# Reshaping a minibinder against a thioredoxin-dependent peroxiredoxin

Let's begin with the surface that the binder covered. On our target, a thioredoxin-dependent peroxiredoxin, it consisted mostly of loops: the start of the chain and two stretches rich in leucine, glycine and other small or nonpolar residues, with an arginine among them.

The target sequence: MPKPPEPGSRAPEFTLPGVLLEEDIAERRDYRLTEAKGSPLVLVFYPGDDTAVCTKQLCSYTSDLDRFKDLGATVWGVSPQDLDSHERFARKHRLAFPLLADTDRAIARAYGIAVPGLGLRRSVFILDGDGTVRWKHVALAGLTFQHSDTLAAQLAALRD

The starting binder, a largely helical protein of 89 residues: SDYLNFPGVPFSELMADLVYLFDMFRDYVLKNKPSAENKDARELFAFVYDVLRYFDRRFKEETGDYSLQKKLKAELKKEYPELYKKYMQ

Co-folded model of the target and the binder:
């Protein structure tokens, strides 16, 4: 039975295709976890594009991106839908951080959050600049999401 | 340490999420009618079994009582009325 990485352990490495919408221009490229090193990363696993809870969650994080940036952090979203779906989702809701495609759920499995047949458990991992997990929240299924205030408090705690 | 660990999450929120999980599980079973040889179904059943053990343990710690289903329905109706209407009647 796979387990999510604990605080203090290394986050599983990955390379995933992703899309970032900036000023109506969508850029597609590969995102490597190693490129996020040097600063904190908020890694957001969400079950599906354009669903009610996921939309609320990712819109709220988009609204607070300047706050996360002031705390030194970047934000990446990850879900099983492909880049065409991610791009439509980002355009519809003006999502302003990269959305990565884990279409075979291999990274969800590596992070111990995959639920075969059902998808994945909504989760947030906060990594420090060394790629070490410093905090996580893994929902049972994910009817609700972690508020930006909680994430900001955990990012602020990294300075200790 | 345990992958079923929810620090700071209110019990009512966990109950709502449990109902949501079982609705998805029921819909999977009804739609796919999986055999015991299906790997995804076996892993899903193992996950659901672990969830049931967690909530059995949690109820023993809180109440020692089998009123979970009644509490769950009441909380869902109160806290998530649209989800309750759609999935719990």
């Amino acid at each position: 039975m796979p387990k999510p990485p604990e605080p203090g352990s290394r986050a599983p490495e990955f390379t995933l295709p992703g899309v970032l919408l900036e000023e109506d221009i969508a850029e597609r490229r590969d995102y490597r976890l190693t490129e996020a090193k040097g600063s904190p990363l908020v890694l957001v696993f969400y079950p599906g594009d354009d669903t009610a809870v996921c939309t609320k969650q990712l819109c709220s994080y988009t609204s607070d991106l300047d706050r996360f940036k002031d705390l030194g952090a970047t934000v990446w979203g990850v879900s099983p839908q492909d880049l065409d779906s991610h791009e439509r989702f980002a355009r519809k809701h003006r999502l302003a951080f990269p959305l990565l495609a884990d279409t075979d759920r291999a990274i969800a499995r590596a992070y111990g959050i995959a639920v075969p047949g059902l998808g994945l458990r909504r989760s947030v991992f906060i990594l420090d600049g060394d790629g070490t997990v410093r905090w996580k929240h893994v929902a049972l299924a994910g009817l609700t999401f972690q508020h930006s205030d909680t994430l900001a408090a955990q990012l602020a705690a990294l300075r200790d | 340490s345990d992958y079923l660990n929810f620090p700071g999450v209110p019990f009512s929120e966990l109950m709502a999420d449990l109902v949501y999980l079982f609705d998805m599980f029921r819909d999977y079973v009804l739609k796919n009618k999986p055999s015991a040889e299906n790997k995804d179904a076996r892993e899903l059943f193992a996950f659901v079994y672990d969830v049931l053990r967690y909530f059995d343990r949690r109820f023993k710690e809180e109440t020692g009582d089998y009123s979970l289903q009644k509490k769950l329905k009441a909380e869902l109706k109160k806290e998530y009325p649209e989800l309750y209407k759609k999935y719990m009647q």

All structures and binding effects described here came from computation, and none was measured.

In the starting model, the binder's opening loop placed Tyr3 against target Lys3, and Phe6 against target Ala139 and Leu140. Helix 1 stretched from the target's Leu140 loop to its Leu118 loop, while helix 2 met target Val115, Pro116, Leu118, Arg121 and Leu140. A script chose the swaps, and each mutant was made from the best design so far, which I'll call the baseline.

## 1. Y3F and L83A

The first mutant combined Y3F with L83A and was predicted to bind worse. Binder Tyr3 had rested against target Lys3 and hydrogen-bonded to the backbone of Arg121. With phenylalanine, a backbone bond to Arg121 remained, but the packing moved to target Pro4. Binder position 83, in helix 4, had no lasting target contact either way. The shifted ring or a disturbed fold could have been responsible, and neither swap was kept.

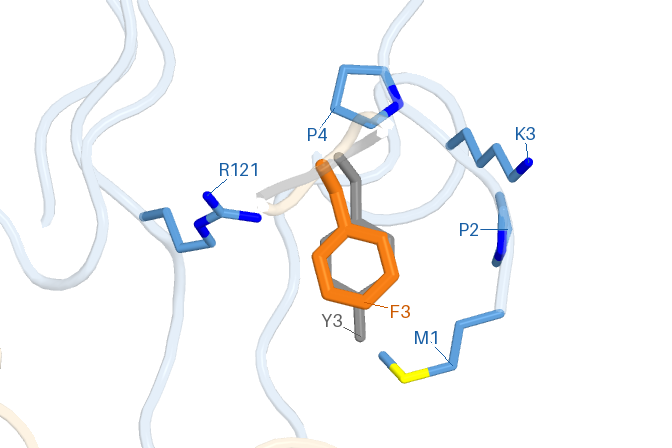
Y3F near target Lys3, Pro4 and Arg121, with the old side chain in gray, the new one in orange and target residues in blue. These views use one predicted model apiece and draw its polar contacts as dashes; the text goes by what most predictions agree on, which may be fewer bonds.

## 2. D17Y and L18M

With D17Y and L18M, both in helix 1, the modelled interaction got much weaker. Binder Asp17 had hydrogen-bonded to the backbone of target Ala141, Gly142 and Leu143, while its neighbor Leu18 touched target Leu140. The mutant could not be placed reliably on the target. A bulky ring probably made a poor substitute for the carboxylate, although the methionine may have contributed.

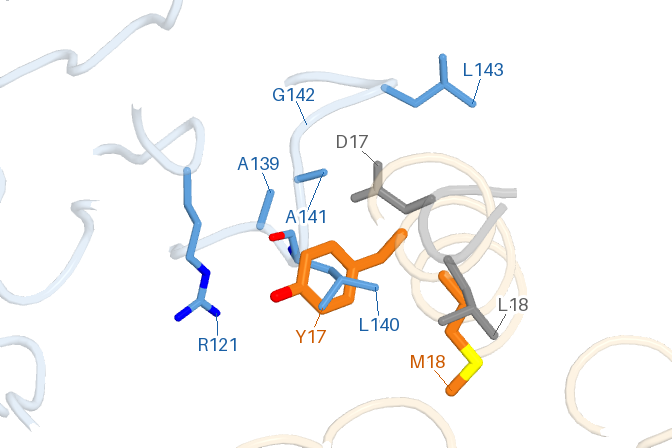
D17Y and L18M, overlaid on the baseline pose beside target Ala139 through Leu143.

## 3. D27N and M88K

Swapping in D27N and M88K left predicted binding essentially unchanged. Neither position 27 in helix 1 nor position 88 in helix 4 engaged the target consistently, before or after, which may explain why the changes in charge mattered so little. The starting design remained the baseline.

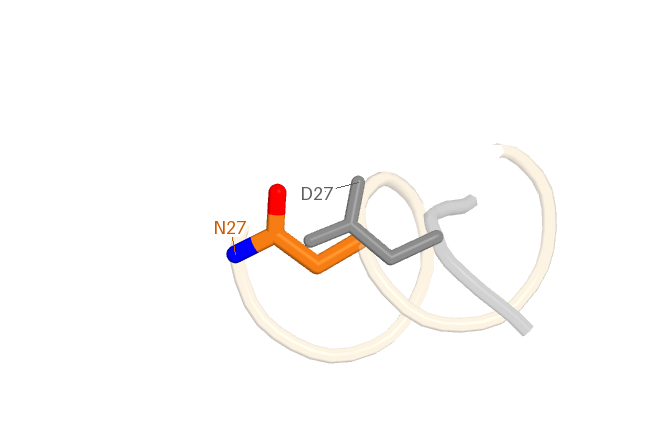
D27N, with no target residue near enough to be drawn.

## 4. D17E and K73Y

The pairing of D17E with K73Y was predicted to boost binding. Binder Glu17 preserved the backbone hydrogen bonds to target Ala141, Gly142 and Leu143, and it now lay against Leu140 and Leu143, where aspartate had touched Leu140 and Ala141. Its extra methylene may have let the carboxylate approach more comfortably. Position 73, in helix 3, stayed out of the interface, though this mutant alone could not separate the swaps. Both entered the baseline.

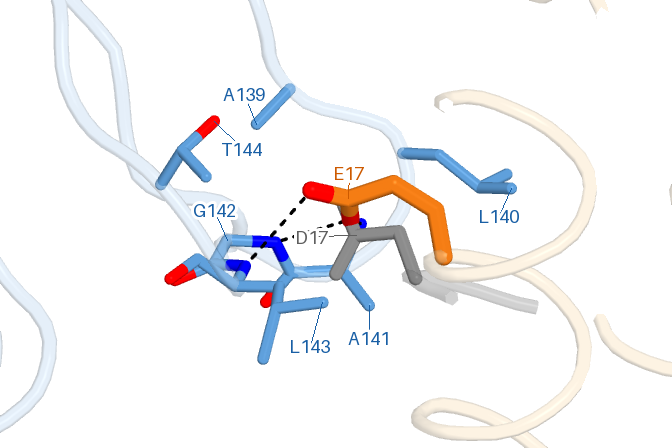
D17E beside the target loop from Ala139 to Thr144.

## 5. F47Q

On its own, F47Q was predicted to diminish binding sharply. Phe47, in helix 2, had leaned on target Val115 and Arg121, and with glutamine no dependable arrangement of the complex emerged. An aromatic ring offers a broad face to both valine and arginine, which a flexible polar amide presumably could not replace.

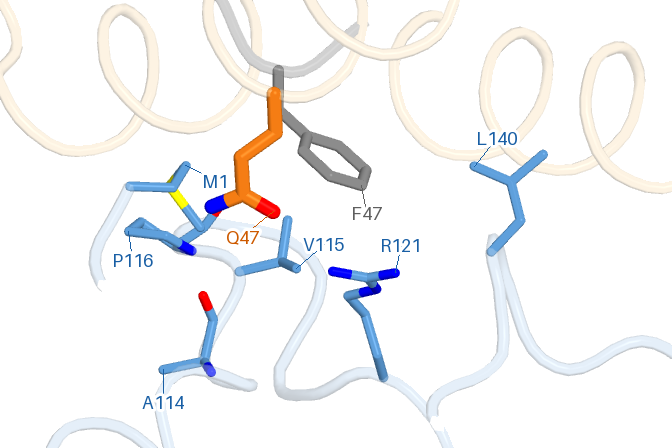
F47Q, superimposed on the baseline pose near target Val115, Arg121 and Leu140.

## 6. D40G

The D40G mutant was predicted to bind far worse. Asp40, early in helix 2, had sat against target Pro116, and the mutant's position on the target was uncertain. Glycine removes the side chain and tends to loosen helices, so the cause could have been lost contact, lost rigidity or both.

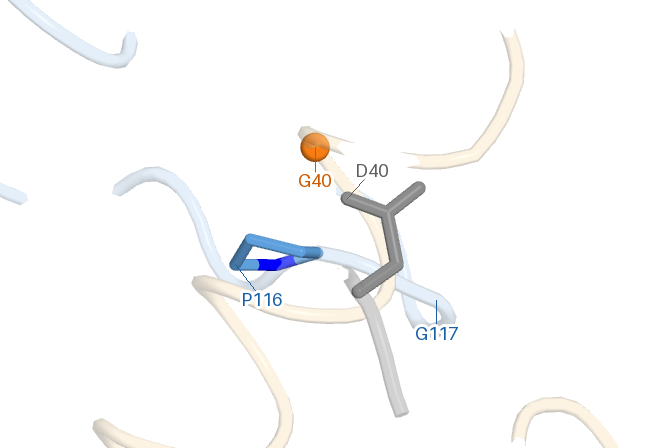
D40G, overlaid on the baseline pose next to target Pro116 and Gly117.

## 7. E17I and E43K

Next came E17I with E43K, and the modelled interaction became far weaker. Binder Glu17 had bonded to the backbone of the target's Leu140 loop, and Glu43 in helix 2 had touched target Pro116. There was no trustworthy placement from which to read new contacts. Isoleucine's side chain cannot form hydrogen bonds, a plausible cause, but the charge reversal at position 43 could also have mattered.

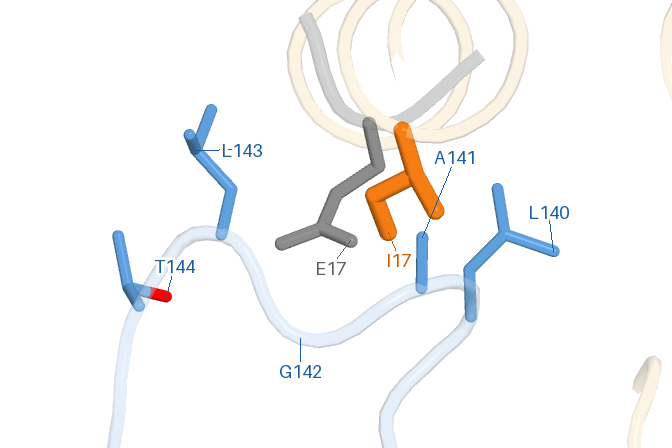
E17I, superimposed on the baseline pose beside target Leu140 through Thr144.

## 8. F47M and F55A

Together, F47M and F55A were predicted to diminish binding greatly. Helix 2 gave up the ring facing target Val115 and Arg121 along with the ring at position 55, which had touched target Leu140 in the starting model. The mutant found no convincing fit. The loss of aromatic surface was a likely reason, though neither swap could be singled out.

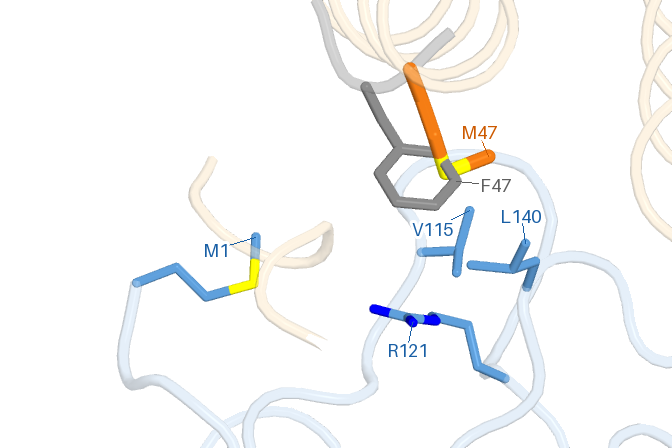
F47M with target Met1, Val115, Arg121 and Leu140.

## 9. E17D

When E17D restored the original aspartate, the modelled interaction got weaker. Binder Asp17 bonded to the backbone of target Leu140 as well as Ala141, Gly142 and Leu143, and its packing shifted from Leu143 back to Ala141. Binder Leu21 also regained contact with target Leu140, so the contacts alone did not explain the decline. Because Tyr73 stayed in place, however, this comparison isolated a predicted preference for glutamate, which the baseline retained.

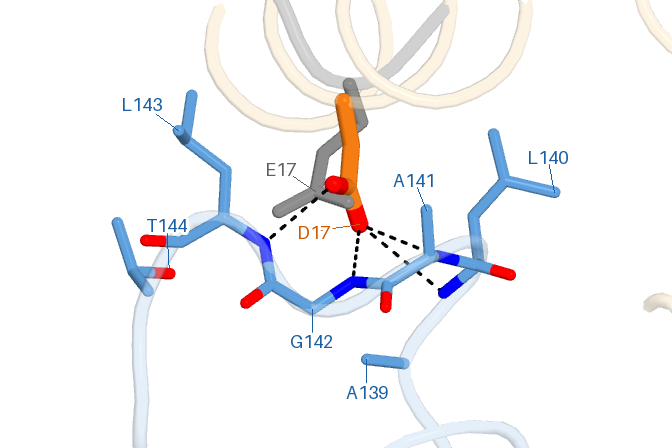
E17D alongside target Ala139 through Thr144.

## 10. L44I

The L44I swap gave a mutant predicted to bind much worse. Leu44, in helix 2, had touched target Leu118, whereas isoleucine touched Pro116 and Gly117 too. Notice that wider contact did not mean a better fit. Isoleucine branches closer to the backbone, and it may have crowded this target loop or strained its own helix.

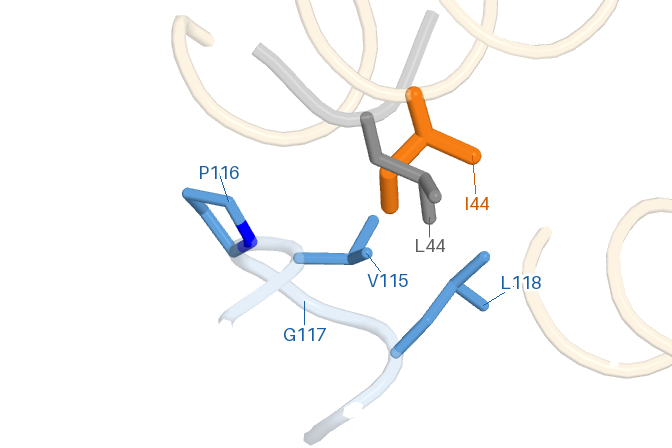
L44I facing target Val115, Pro116, Gly117 and Leu118.

## 11. F6Y

Adding a hydroxyl through F6Y was predicted to diminish binding. In the binder's opening loop, Phe6 had rested on target Leu140. Tyrosine kept that contact, touched Ala139, and hydrogen-bonded to Arg121 and the backbone of Val138 and Leu140. Meanwhile, binder Tyr3 lost its backbone bond to target Arg121. The new bonds perhaps failed to repay that loss and the cost of taking a hydroxyl out of water.

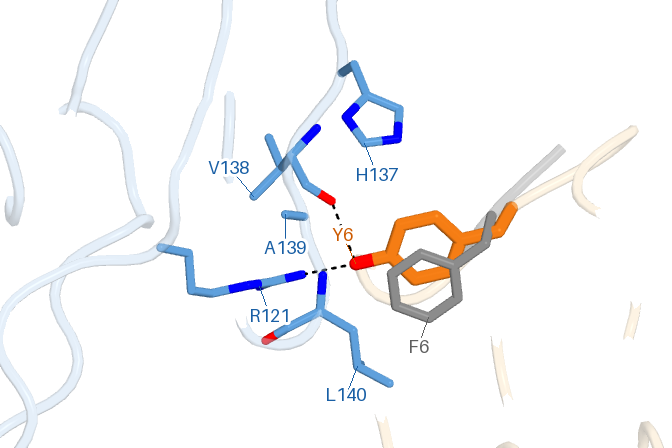
F6Y near target Arg121, Val138, Ala139 and Leu140.

## 12. F47Y and R58N

With F47Y and R58N, both in helix 2, the modelled interaction got stronger. Binder Tyr47 kept the ring against target Val115 and Arg121 and added hydrogen bonds to Arg121 and the backbone of Leu140. Binder Leu21 also picked up target Leu140, while position 58 had no stable target contact in either form. The tyrosine's bridge between the target loops seemed the likelier cause, but it was never tested alone. Both swaps were carried forward.

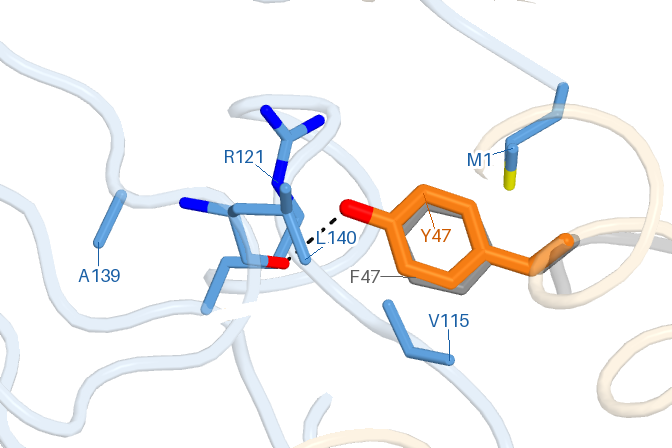
F47Y among target Val115, Arg121, Ala139 and Leu140.

## 13. V51A

The V51A mutant was predicted to bind better. Like valine, alanine at this helix 2 position touched target Leu140. Binder Tyr47 now settled against that leucine as well, while binder Phe55 drew away from it and binder Tyr20 lost contact with target Gly142. The smaller side chain may have made room for closer packing, and alanine also suits a helix better. This became the baseline.

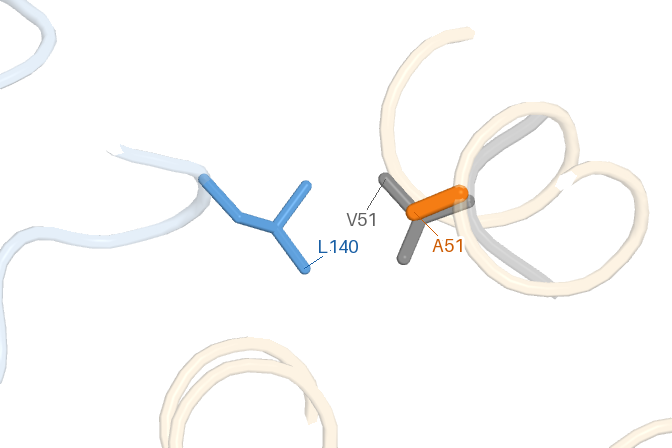
V51A next to target Leu140.

## 14. E17Q

Replacing acid with amide in E17Q made the modelled interaction weaker. By now, binder Glu17 was hydrogen-bonding to the target backbone from Ala141 through Thr144. Glutamine still lay against Leu140 and Leu143 but kept only the bonds to Ala141 and Gly142. Since the side chains are similar in size, this suggested that the loop's backbone NH groups favored a charged carboxylate.

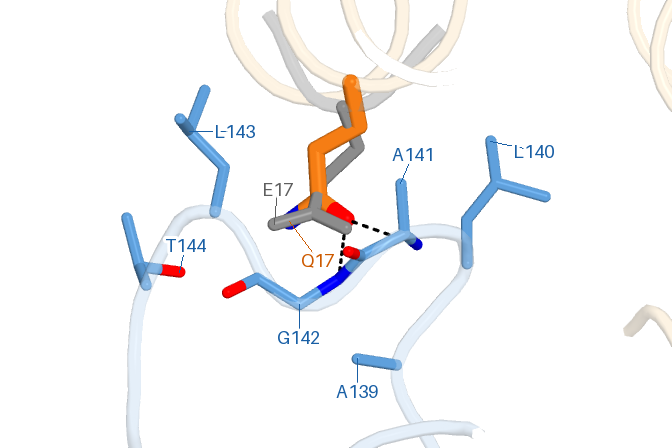
E17Q beside target Ala139 through Thr144.

## 15. F55Y

The F55Y swap made no appreciable difference to predicted binding. Phe55, in helix 2, only grazed target Leu140 at this stage, and tyrosine formed no persistent contact. The position apparently lay too far toward the edge for a hydroxyl to matter, and the baseline kept phenylalanine.

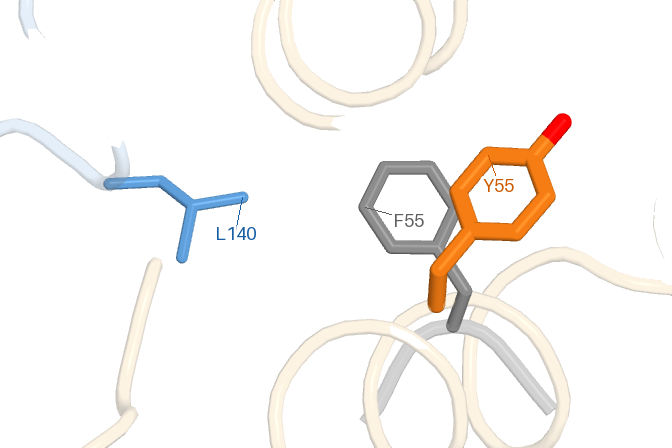
F55Y with target Leu140.

## 16. F6D

With F6D, the design was predicted to bind far worse. Binder Phe6 had covered target Leu140, whereas aspartate merely brushed Lys136 and His137. A short, charged side chain probably could not shield that leucine. Taken with the tyrosine result, this pointed to a preference for a nonpolar ring, and Phe6 stayed.

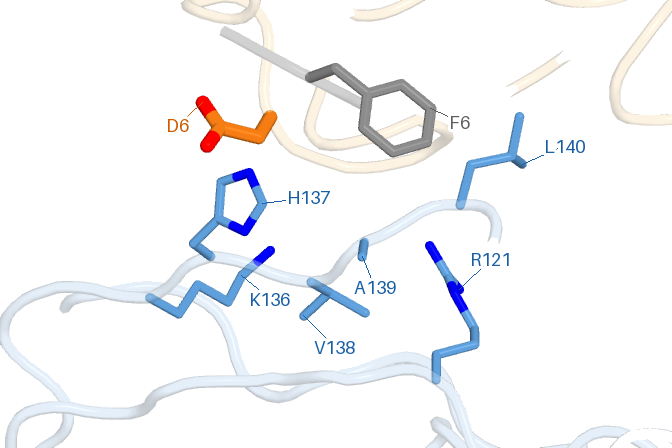
F6D near target Lys136, His137 and Leu140.

## What this target wanted from a binder

The best design overall was mutant 13, which carried D17E, F47Y, V51A, R58N and K73Y. It had a confidently modelled interface and was predicted to bind far better than the starting design.

Its sequence: SDYLNFPGVPFSELMAELVYLFDMFRDYVLKNKPSAENKDARELFAYVYDALRYFDRNFKEETGDYSLQKKLYAELKKEYPELYKKYMQ

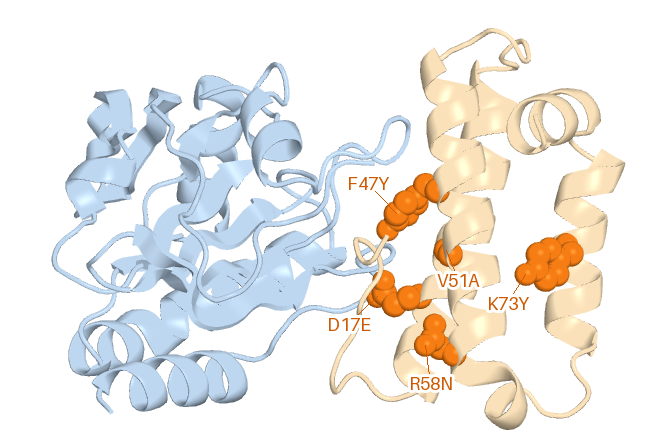
The whole final complex, with the target in pale blue, the binder in pale orange and side chains that differ from the start as orange spheres.

So what should you take away? The predictions favored a nonpolar surround for target Leu140, supplied by binder Phe6, Leu21, the ring of Tyr47 and a small alanine at position 51. At binder position 17 they favored a carboxylate, preferably glutamate, facing the target backbone from Ala141 to Thr144. At position 47 they favored an aromatic ring against target Val115 and Arg121, with tyrosine adding hydrogen bonds in the best design.

Around that center, binder Tyr3 met the start of the target chain, and binder Tyr20 lay on target Ala141 and Leu143. The target's Pro116 to Leu118 stretch was covered by binder Met24, Tyr28, Asp40 and Glu43.

The predictions argued against losing the charge at binder position 17, removing the ring at 47, adding polarity at 6, or placing glycine at 40 or isoleucine at 44. They also gave reason to judge a swap by the whole interface, since extra contacts at one position sometimes came with weaker predicted binding.